Side-chain swaps in a nanobody against an Actinomadura YbaK-domain protein

Our target was a YbaK/aminoacyl-tRNA synthetase-associated domain-containing protein from Actinomadura. The site lay across several strands, with a helix and loops alongside.

Here is the target: MKDALTIHRALLERETLHEIVRLPAAIAHADELPRSLGLPAGRCLVTRVYACNDVHRGSRFLVGVIVPAGVRPPAERVRLAVGARLIRPARPDLVNTVTEYAAGLVCPLLLPESMPLLIDEETVGELPVDDVVYTATGEASTALGIRALDLFALSGAKPVDLRNGRMTGDHDPGAGPGPREIGQIAKPRAREQAAGKAAGQAAGSATSGRARLTLPR

And here is the starting nanobody: QVQLVESGGGSVQPGGSLRLSCVVSGYTFSSLDKGWFRQVPGKGLEWVSGIDGDDDSTYYADSVKGRFTISQDNAKNTVYLQMNSLKPEDTAMYYCAADLWGFISGYSYEYWGKGTQVTVSS

The two are predicted to dock like this:
Amino acid sequence: MKDALTIHRALLERETLHEIVRLPAAIAHADELPRSLGLPAGRCLVTRVYACNDVHRGSRFLVGVIVPAGVRPPAERVRLAVGARLIRPARPDLVNTVTEYAAGLVCPLLLPESMPLLIDEETVGELPVDDVVYTATGEASTALGIRALDLFALSGAKPVDLRNGRMTGDHDPGAGPGPREIGQIAKPRAREQAAGKAAGQAAGSATSGRARLTLPR
Amino acid sequence: QVQLVESGGGSVQPGGSLRLSCVVSGYTFSSLDKGWFRQVPGKGLEWVSGIDGDDDSTYYADSVKGRFTISQDNAKNTVYLQMNSLKPEDTAMYYCAADLWGFISGYSYEYWGKGTQVTVSS
């Protein structure tokens, strides 16, 4: 599992100024960071993770969305931004397996290169250029403090308009019965998957594969 | 390694019943969604039924609704498909599938069994 040491080593290699902060009490979710650190929610960023089904590529993928603590982007806006047919909140075990971070504590750094990472354009416009923001490290006892500009640049997040959701999806895309999925039902991908456990189940979902880091200019 | 082993297939006359079983191993059973699919020779794969691993919600294709029942037993790591009022058009290879991604009625399940044959004929 990725943790504060993993992140720290990567940022040292990039010569990026940062700090690993020890929290006064263990947290279960990055939404707790403002209370834990005594900071405004706008200084604490959360990476929310969604599972997507992409008919075009015949594959499934996770997408990360960077938002301020306490903010939930409308799932339909996220679905449209990545061109997915179906979207839902990613299950914790899937997040753990694919990102190698503990679910709820995902850092936007060192994510798989195949995993899209979005940030709300309004959030980008509100980021303090020289100020430090805080985010999760994959572990309950620490937080990453880093300049907002460096986090945005190194994460490689794509700015997208996610705030128009008040009209269509300001409710939690949680785990209700029936289709928790939003979008159109995908057609069968069929027989290749009926052949059983190909190593391919690791290729798309489990990944200690190449990590997402972008070089600063 | 996630493995799925189906059983309970066979031959039955129209109007008869069969119960398929699928034992799932190699992962926490309750964390997986389970589904049943079928394939008639020369036709595409058809989703039949699914069950949510967390809350036991059940889902059915219109073609089997009211006749088939999916259920699961977490203590035995087993998912079942009770098939009643069987028709000749239910003749197919039936596959058990399991998935972490949560698209229960979707066709992109990650783990698959080898299938069990169901034949409905007079």

Every structure and binding effect here came from computation, and none from measurement. Numbering runs sequentially along each chain, with no antibody scheme.

At the start, the binder's CDR3 loop laid Trp101 and Phe103 against the strands, while its acidic residues paired with the target's Arg60, Arg91 and Arg180. In each round, a script made swaps in the best design so far, which I'll call the parent. Swapped residues always belong to the binder, and their partners to the target.

1. We began with serine 31 to asparagine in CDR1, aspartate 55 to threonine in CDR2, and tryptophan 101 to isoleucine. Ser31 had hydrogen-bonded to Asp93, Asp55 had grazed Ala175, and Trp101 had rested against Ala51, Arg60, Phe61, Leu62 and Leu94. Against the parent, predicted binding was weaker. No reliable pose emerged, perhaps because isoleucine could not cover that broad patch.

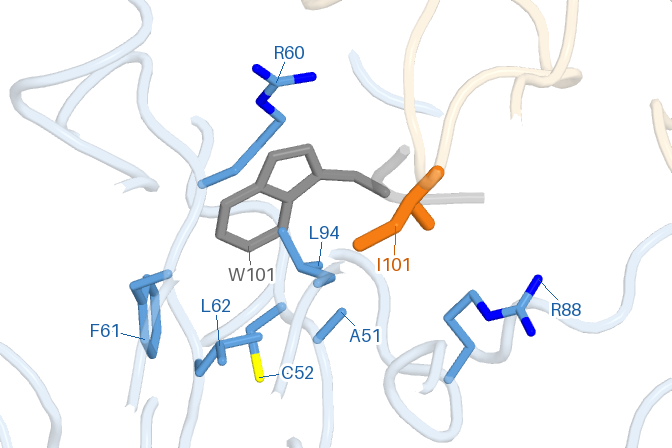
Tryptophan 101 to isoleucine on the parent's pose, with the old side chain gray, the new orange, and target residues including Phe61, Leu62 and Leu94 blue. These views use one predicted model apiece and draw its polar contacts as dashes; the description keeps to bonds found in a majority of the models.

2. Next came serine 31 to leucine and, in CDR3, tyrosine 111 to threonine. Ser31 had bonded to Asp93, while Tyr111 had no lasting partner. The prediction was a likely poorer binder than the parent. Its placement was uncertain, but leucine's inability to make that hydrogen bond may have contributed.

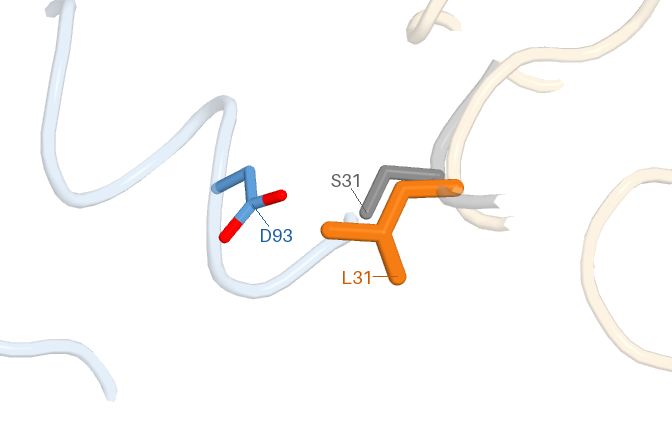
Serine 31 to leucine on the parent's pose, beside target Asp93.

3. This round took phenylalanine 103 to methionine and tyrosine 107 to histidine, both in CDR3. Phe103 had nestled among Ala51 to Asn53, Leu86 to Arg88, and Glu181; Tyr107 had leaned on Lys187 and Pro188. Modelled recognition of the target was poorer than in the parent. The new contacts were unresolved, though flexible methionine may have replaced the flat ring badly.

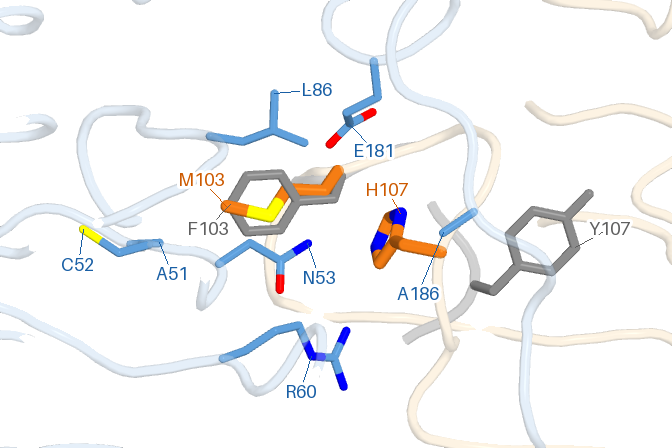
Phenylalanine 103 to methionine and tyrosine 107 to histidine, with target Ala51, Asn53 and Leu86.

4. Phenylalanine 103 to glutamate came with serine 108 to valine, also in CDR3. Phe103 had sat on the strands, and Ser108 had hydrogen-bonded to Asn53 and, through its backbone, to Arg60. If tested, this variant would be expected to trail the parent. It found no convincing pose; plausibly, charge suited the ring's niche poorly, and valine lacked a hydroxyl for Asn53.

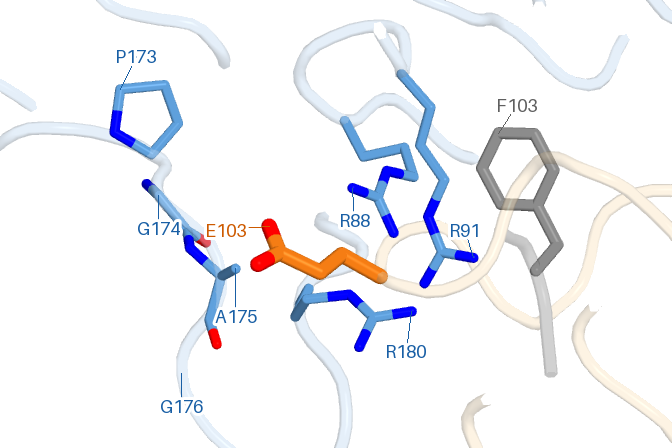
Phenylalanine 103 to glutamate on the parent's pose, with target Arg88, Arg91 and Arg180.

5. Then came serine 57 to arginine in CDR2, and tryptophan 101 to phenylalanine. Ser57 had no regular contact, while Trp101 had covered the patch around Leu62. Checked in silico, the pair looked like a downgrade. Without a dependable pose, I can only suggest that the smaller ring covered too little, or that arginine was unwelcome near a basic site.

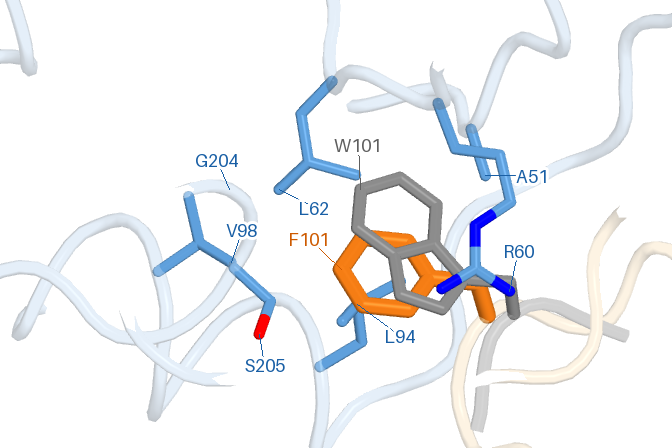
Tryptophan 101 to phenylalanine on the parent's pose, with target Ala51, Leu62 and Leu94.

6. Here we had aspartate 33 to phenylalanine in CDR1, and tyrosine 109 to arginine in CDR3. Asp33 had formed a salt bridge with Arg91, and Tyr109 had brushed Arg60. Computed binding was weaker than the parent's. The pose was unsettled, but removing an acid and adding a base probably worsened the match to those arginines.

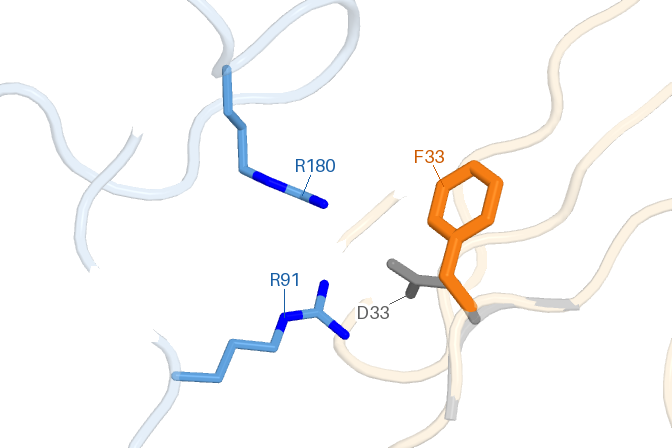
Aspartate 33 to phenylalanine on the parent's pose, with target Arg91 and Arg180.

7. This round combined tryptophan 101 to glutamate, tyrosine 107 to arginine and tyrosine 109 to arginine. The old rings had met the Leu62 patch, Lys187 and Pro188, and, faintly, Arg60, respectively. The variant was predicted to bind more poorly than the parent. It could not be placed reliably; trading three aromatics for charges presumably sacrificed packing.

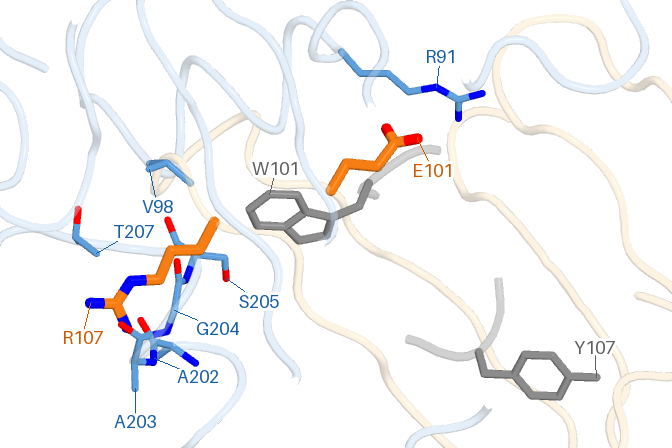
Tryptophan 101 to glutamate and tyrosine 107 to arginine on the parent's pose, with target Arg91 and Val98.

8. Three neighbours changed together: tryptophan 101 to aspartate, glycine 102 to aspartate and phenylalanine 103 to glutamate. Both rings had lain on the strands, and Gly102's backbone had bonded to Arg88. Predicted recognition fell below the parent's. No clear pose formed, suggesting that acids could not substitute for nonpolar bulk, even near arginines.

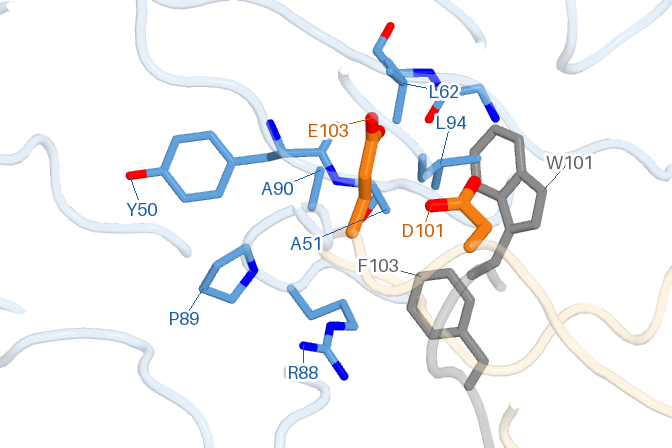
Tryptophan 101 to aspartate and phenylalanine 103 to glutamate on the parent's pose, with target Ala51, Leu62 and Arg88.

9. Aspartate 33 to glutamate was paired with serine 108 to aspartate. Asp33 had bridged to Arg91, and Ser108 had held Asn53 and Arg60. In a test, we would expect this design to finish behind the parent. Its contacts remained uncertain. Both new residues complemented arginine in charge, so the trouble may have been geometry.

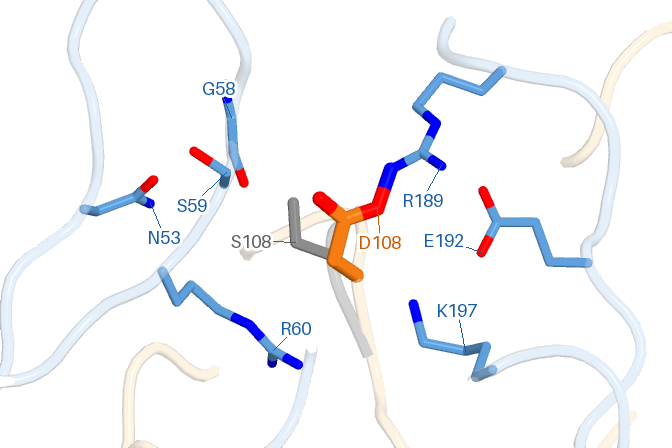
Serine 108 to aspartate, with target Asn53, Gly58 and Arg60.

10. Next were tyrosine 27 to aspartate in CDR1, and aspartate 99 to glutamate and serine 108 to arginine in CDR3. Tyr27 had skimmed Asp93, Asp99 had salt-bridged to Arg60, and Ser108 had lain against that same arginine. Computationally, this looked like a downgrade. No trustworthy pose resulted; the binder's Arg108 may have crowded and repelled the target's Arg60.

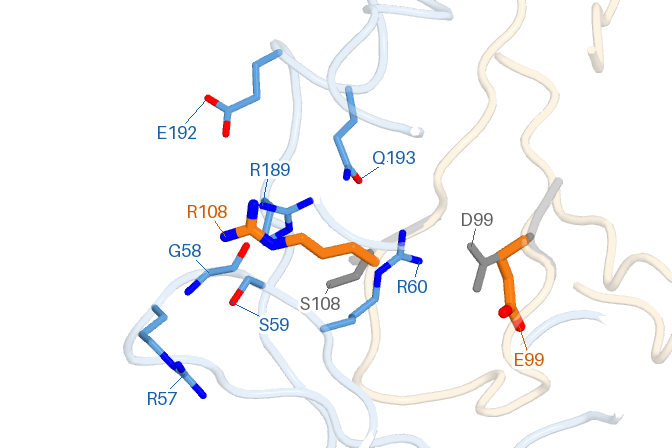
Serine 108 to arginine and aspartate 99 to glutamate on the parent's pose, with target Arg57 and Arg60.

11. Phenylalanine 103 to leucine came with glutamate 110 to histidine in CDR3. Phe103 had filled its niche on the strands, and Glu110 had salt-bridged to Arg60. Relative to the parent, modelled binding was weaker. The pose was ambiguous, and either the missing ring or the missing charge could have been responsible.

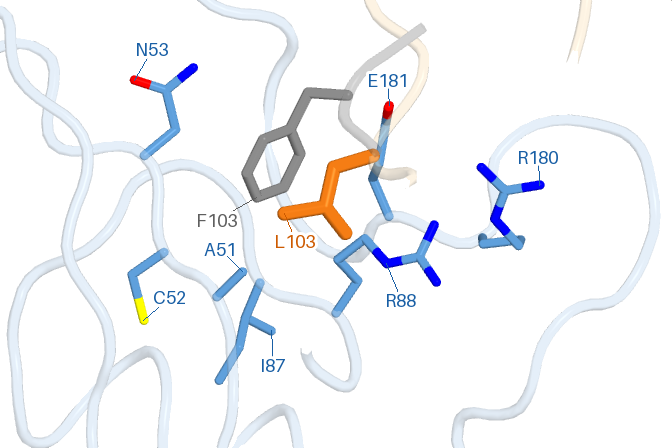
Phenylalanine 103 to leucine on the parent's pose, with target Cys52, Ile87 and Arg88.

12. Within CDR3, we then had glycine 106 to serine and tyrosine 107 to glycine. Gly106 had no consistent partner, while Tyr107 had rested on Lys187 and Pro188. The prediction was a likely better binder, and it became the parent. The pose shifted: Ser106 grazed Asn53 and Arg85, and Gly107 made no lasting contact. The binder's Asp54 gained salt bridges to Arg88 and Arg91, and its Leu100 backbone bonded to Arg91, while its Ser31 and Gly102 lost their hydrogen bonds. Moving the glycine may have let the loop settle differently, though neither swap was tried alone.

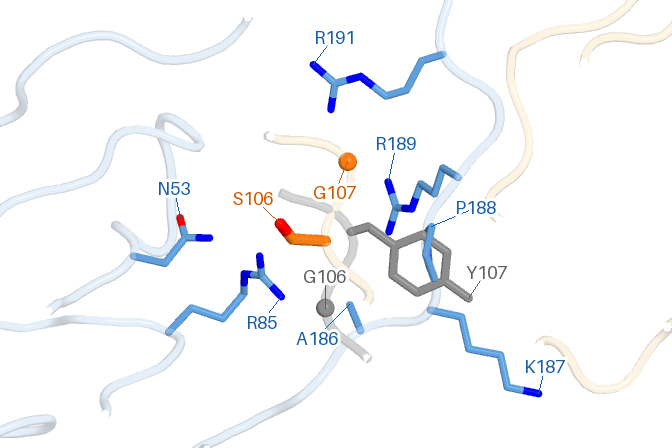
Glycine 106 to serine and tyrosine 107 to glycine, with target Asn53, Arg85, Lys187 and Pro188.

13. On that parent came serine 108 to tryptophan and tyrosine 109 to lysine. Ser108 had hydrogen-bonded to Gly58's backbone and held Arg60; Tyr109 had no stable contact. Predicted recognition was far poorer than in the parent. No credible pose remained. Tryptophan was perhaps too bulky here, and lysine added positive charge near a basic surface.

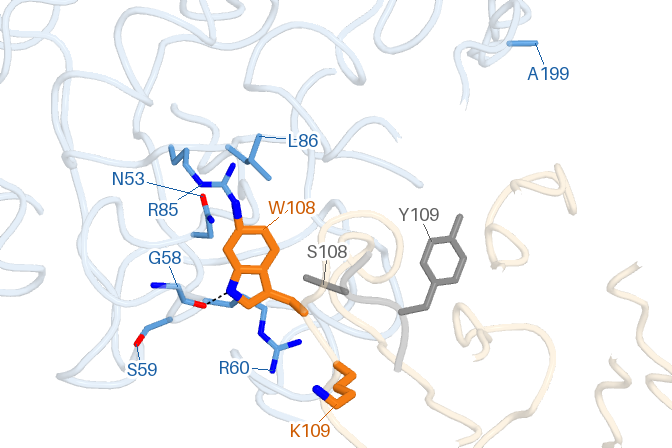
Serine 108 to tryptophan and tyrosine 109 to lysine, with target Asn53, Gly58 and Arg60.

14. This round took serine 108 to asparagine and glutamate 110 to methionine. Ser108 had engaged Gly58 and Arg60, while Glu110 had only brushed Arg60 and Ala198 in this parent. If tested, the variant would be expected to come out ahead, and it was carried forward. In a shifted pose, Asn108 kept the packing and backbone bond with Arg60, and both it and the binder's Ser106 hydrogen-bonded to Asn53. Met110 merely skimmed Arg60 and Gln201. The bonds to Asn53 plausibly helped, but the two swaps could not be separated.

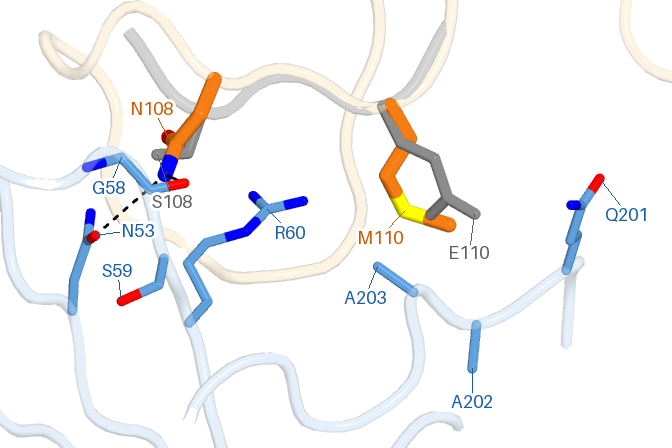
Serine 108 to asparagine and glutamate 110 to methionine, with the old binder on the new pose and target Asn53, Arg60 and Gln201.

15. Then came serine 31 to phenylalanine, glycine 53 to alanine in CDR2, and methionine 110 to glutamate. Ser31 had leaned on Lys197, Gly53 had grazed Arg91 and Lys197, and Met110 had skimmed Arg60 and Gln201. In silico this looked like an upgrade, and all three swaps were kept. The pose moved again, and Glu110 formed a salt bridge with Arg60, while Phe31 and Ala53 only brushed Arg91. The binder's Tyr27 lost a hydrogen bond to Asp93, and its Asp54 lost packing against Arg91. The restored bridge may have outweighed those losses, although no variant isolated it.

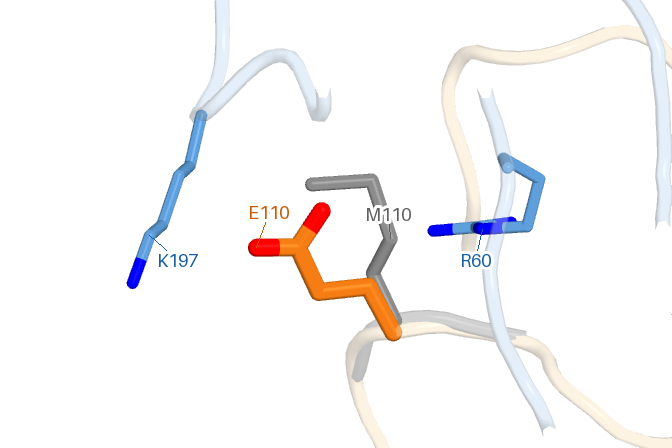
Methionine 110 to glutamate, with the old binder on the new pose and target Arg60 and Lys197.

16. Glycine 102 to serine was combined with glutamate 110 to arginine. Gly102 had lightly touched Arg88, Arg91 and Ile182, and Glu110 had paired with Arg60. Against the parent, predicted binding was far weaker. The variant had no reliable placement. Reversing the charge probably set arginine against arginine, and serine may have strained the backbone between the two rings.

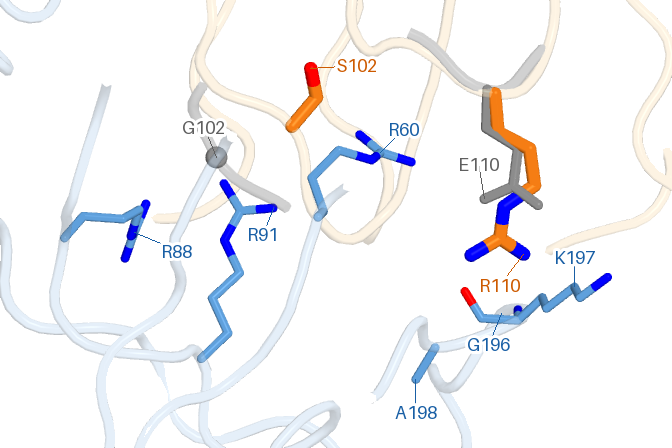
Glutamate 110 to arginine and glycine 102 to serine on the parent's pose, with target Arg60, Arg88 and Arg91.

The best design overall came from round 15: QVQLVESGGGSVQPGGSLRLSCVVSGYTFSFLDKGWFRQVPGKGLEWVSGIDADDDSTYYADSVKGRFTISQDNAKNTVYLQMNSLKPEDTAMYYCAADLWGFISSGNYEYWGKGTQVTVSS

It differed from the start by Phe31, Ala53, Ser106, Gly107 and Asn108. It was predicted to be a far better binder, with moderate confidence in the modelled interface.

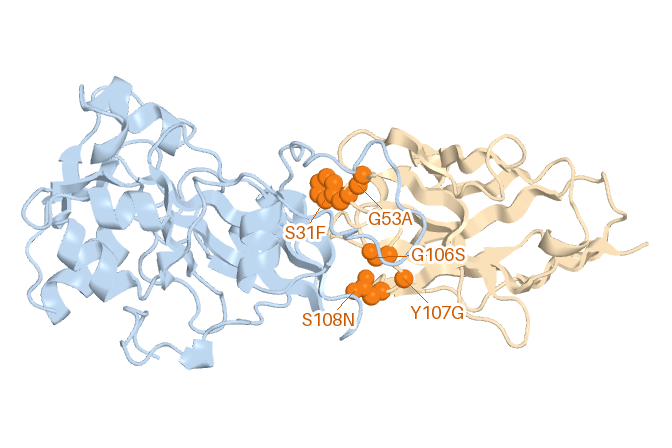
The final complex, with the target pale blue, the binder pale orange, and side chains that differ from the start as orange spheres.

So what did this target want? The predictions favoured two aromatic anchors on the binder: Trp101 on the patch around the target's Leu62 and Leu94, and Phe103 by its Cys52 and Ile87. Nearby, the binder's Ile104 and Tyr59 rested on the target's Pro179.

Around that core, they favoured acids facing arginines. The binder's Asp33, Asp52 and Asp54 met Arg91, with Asp54 also reaching Arg88, and its Asp99 and Glu110 met Arg60. They also favoured compact, neutral hydrogen-bonding residues, Ser106 and Asn108, facing the target's Asn53, with a glycine between them.

The predictions argued against shrinking or charging either anchor, replacing the binder's Asp33, adding arginine or lysine, and putting valine, aspartate, arginine or tryptophan at binder position 108. Because the swaps always came in groups, each of these preferences remains an inference.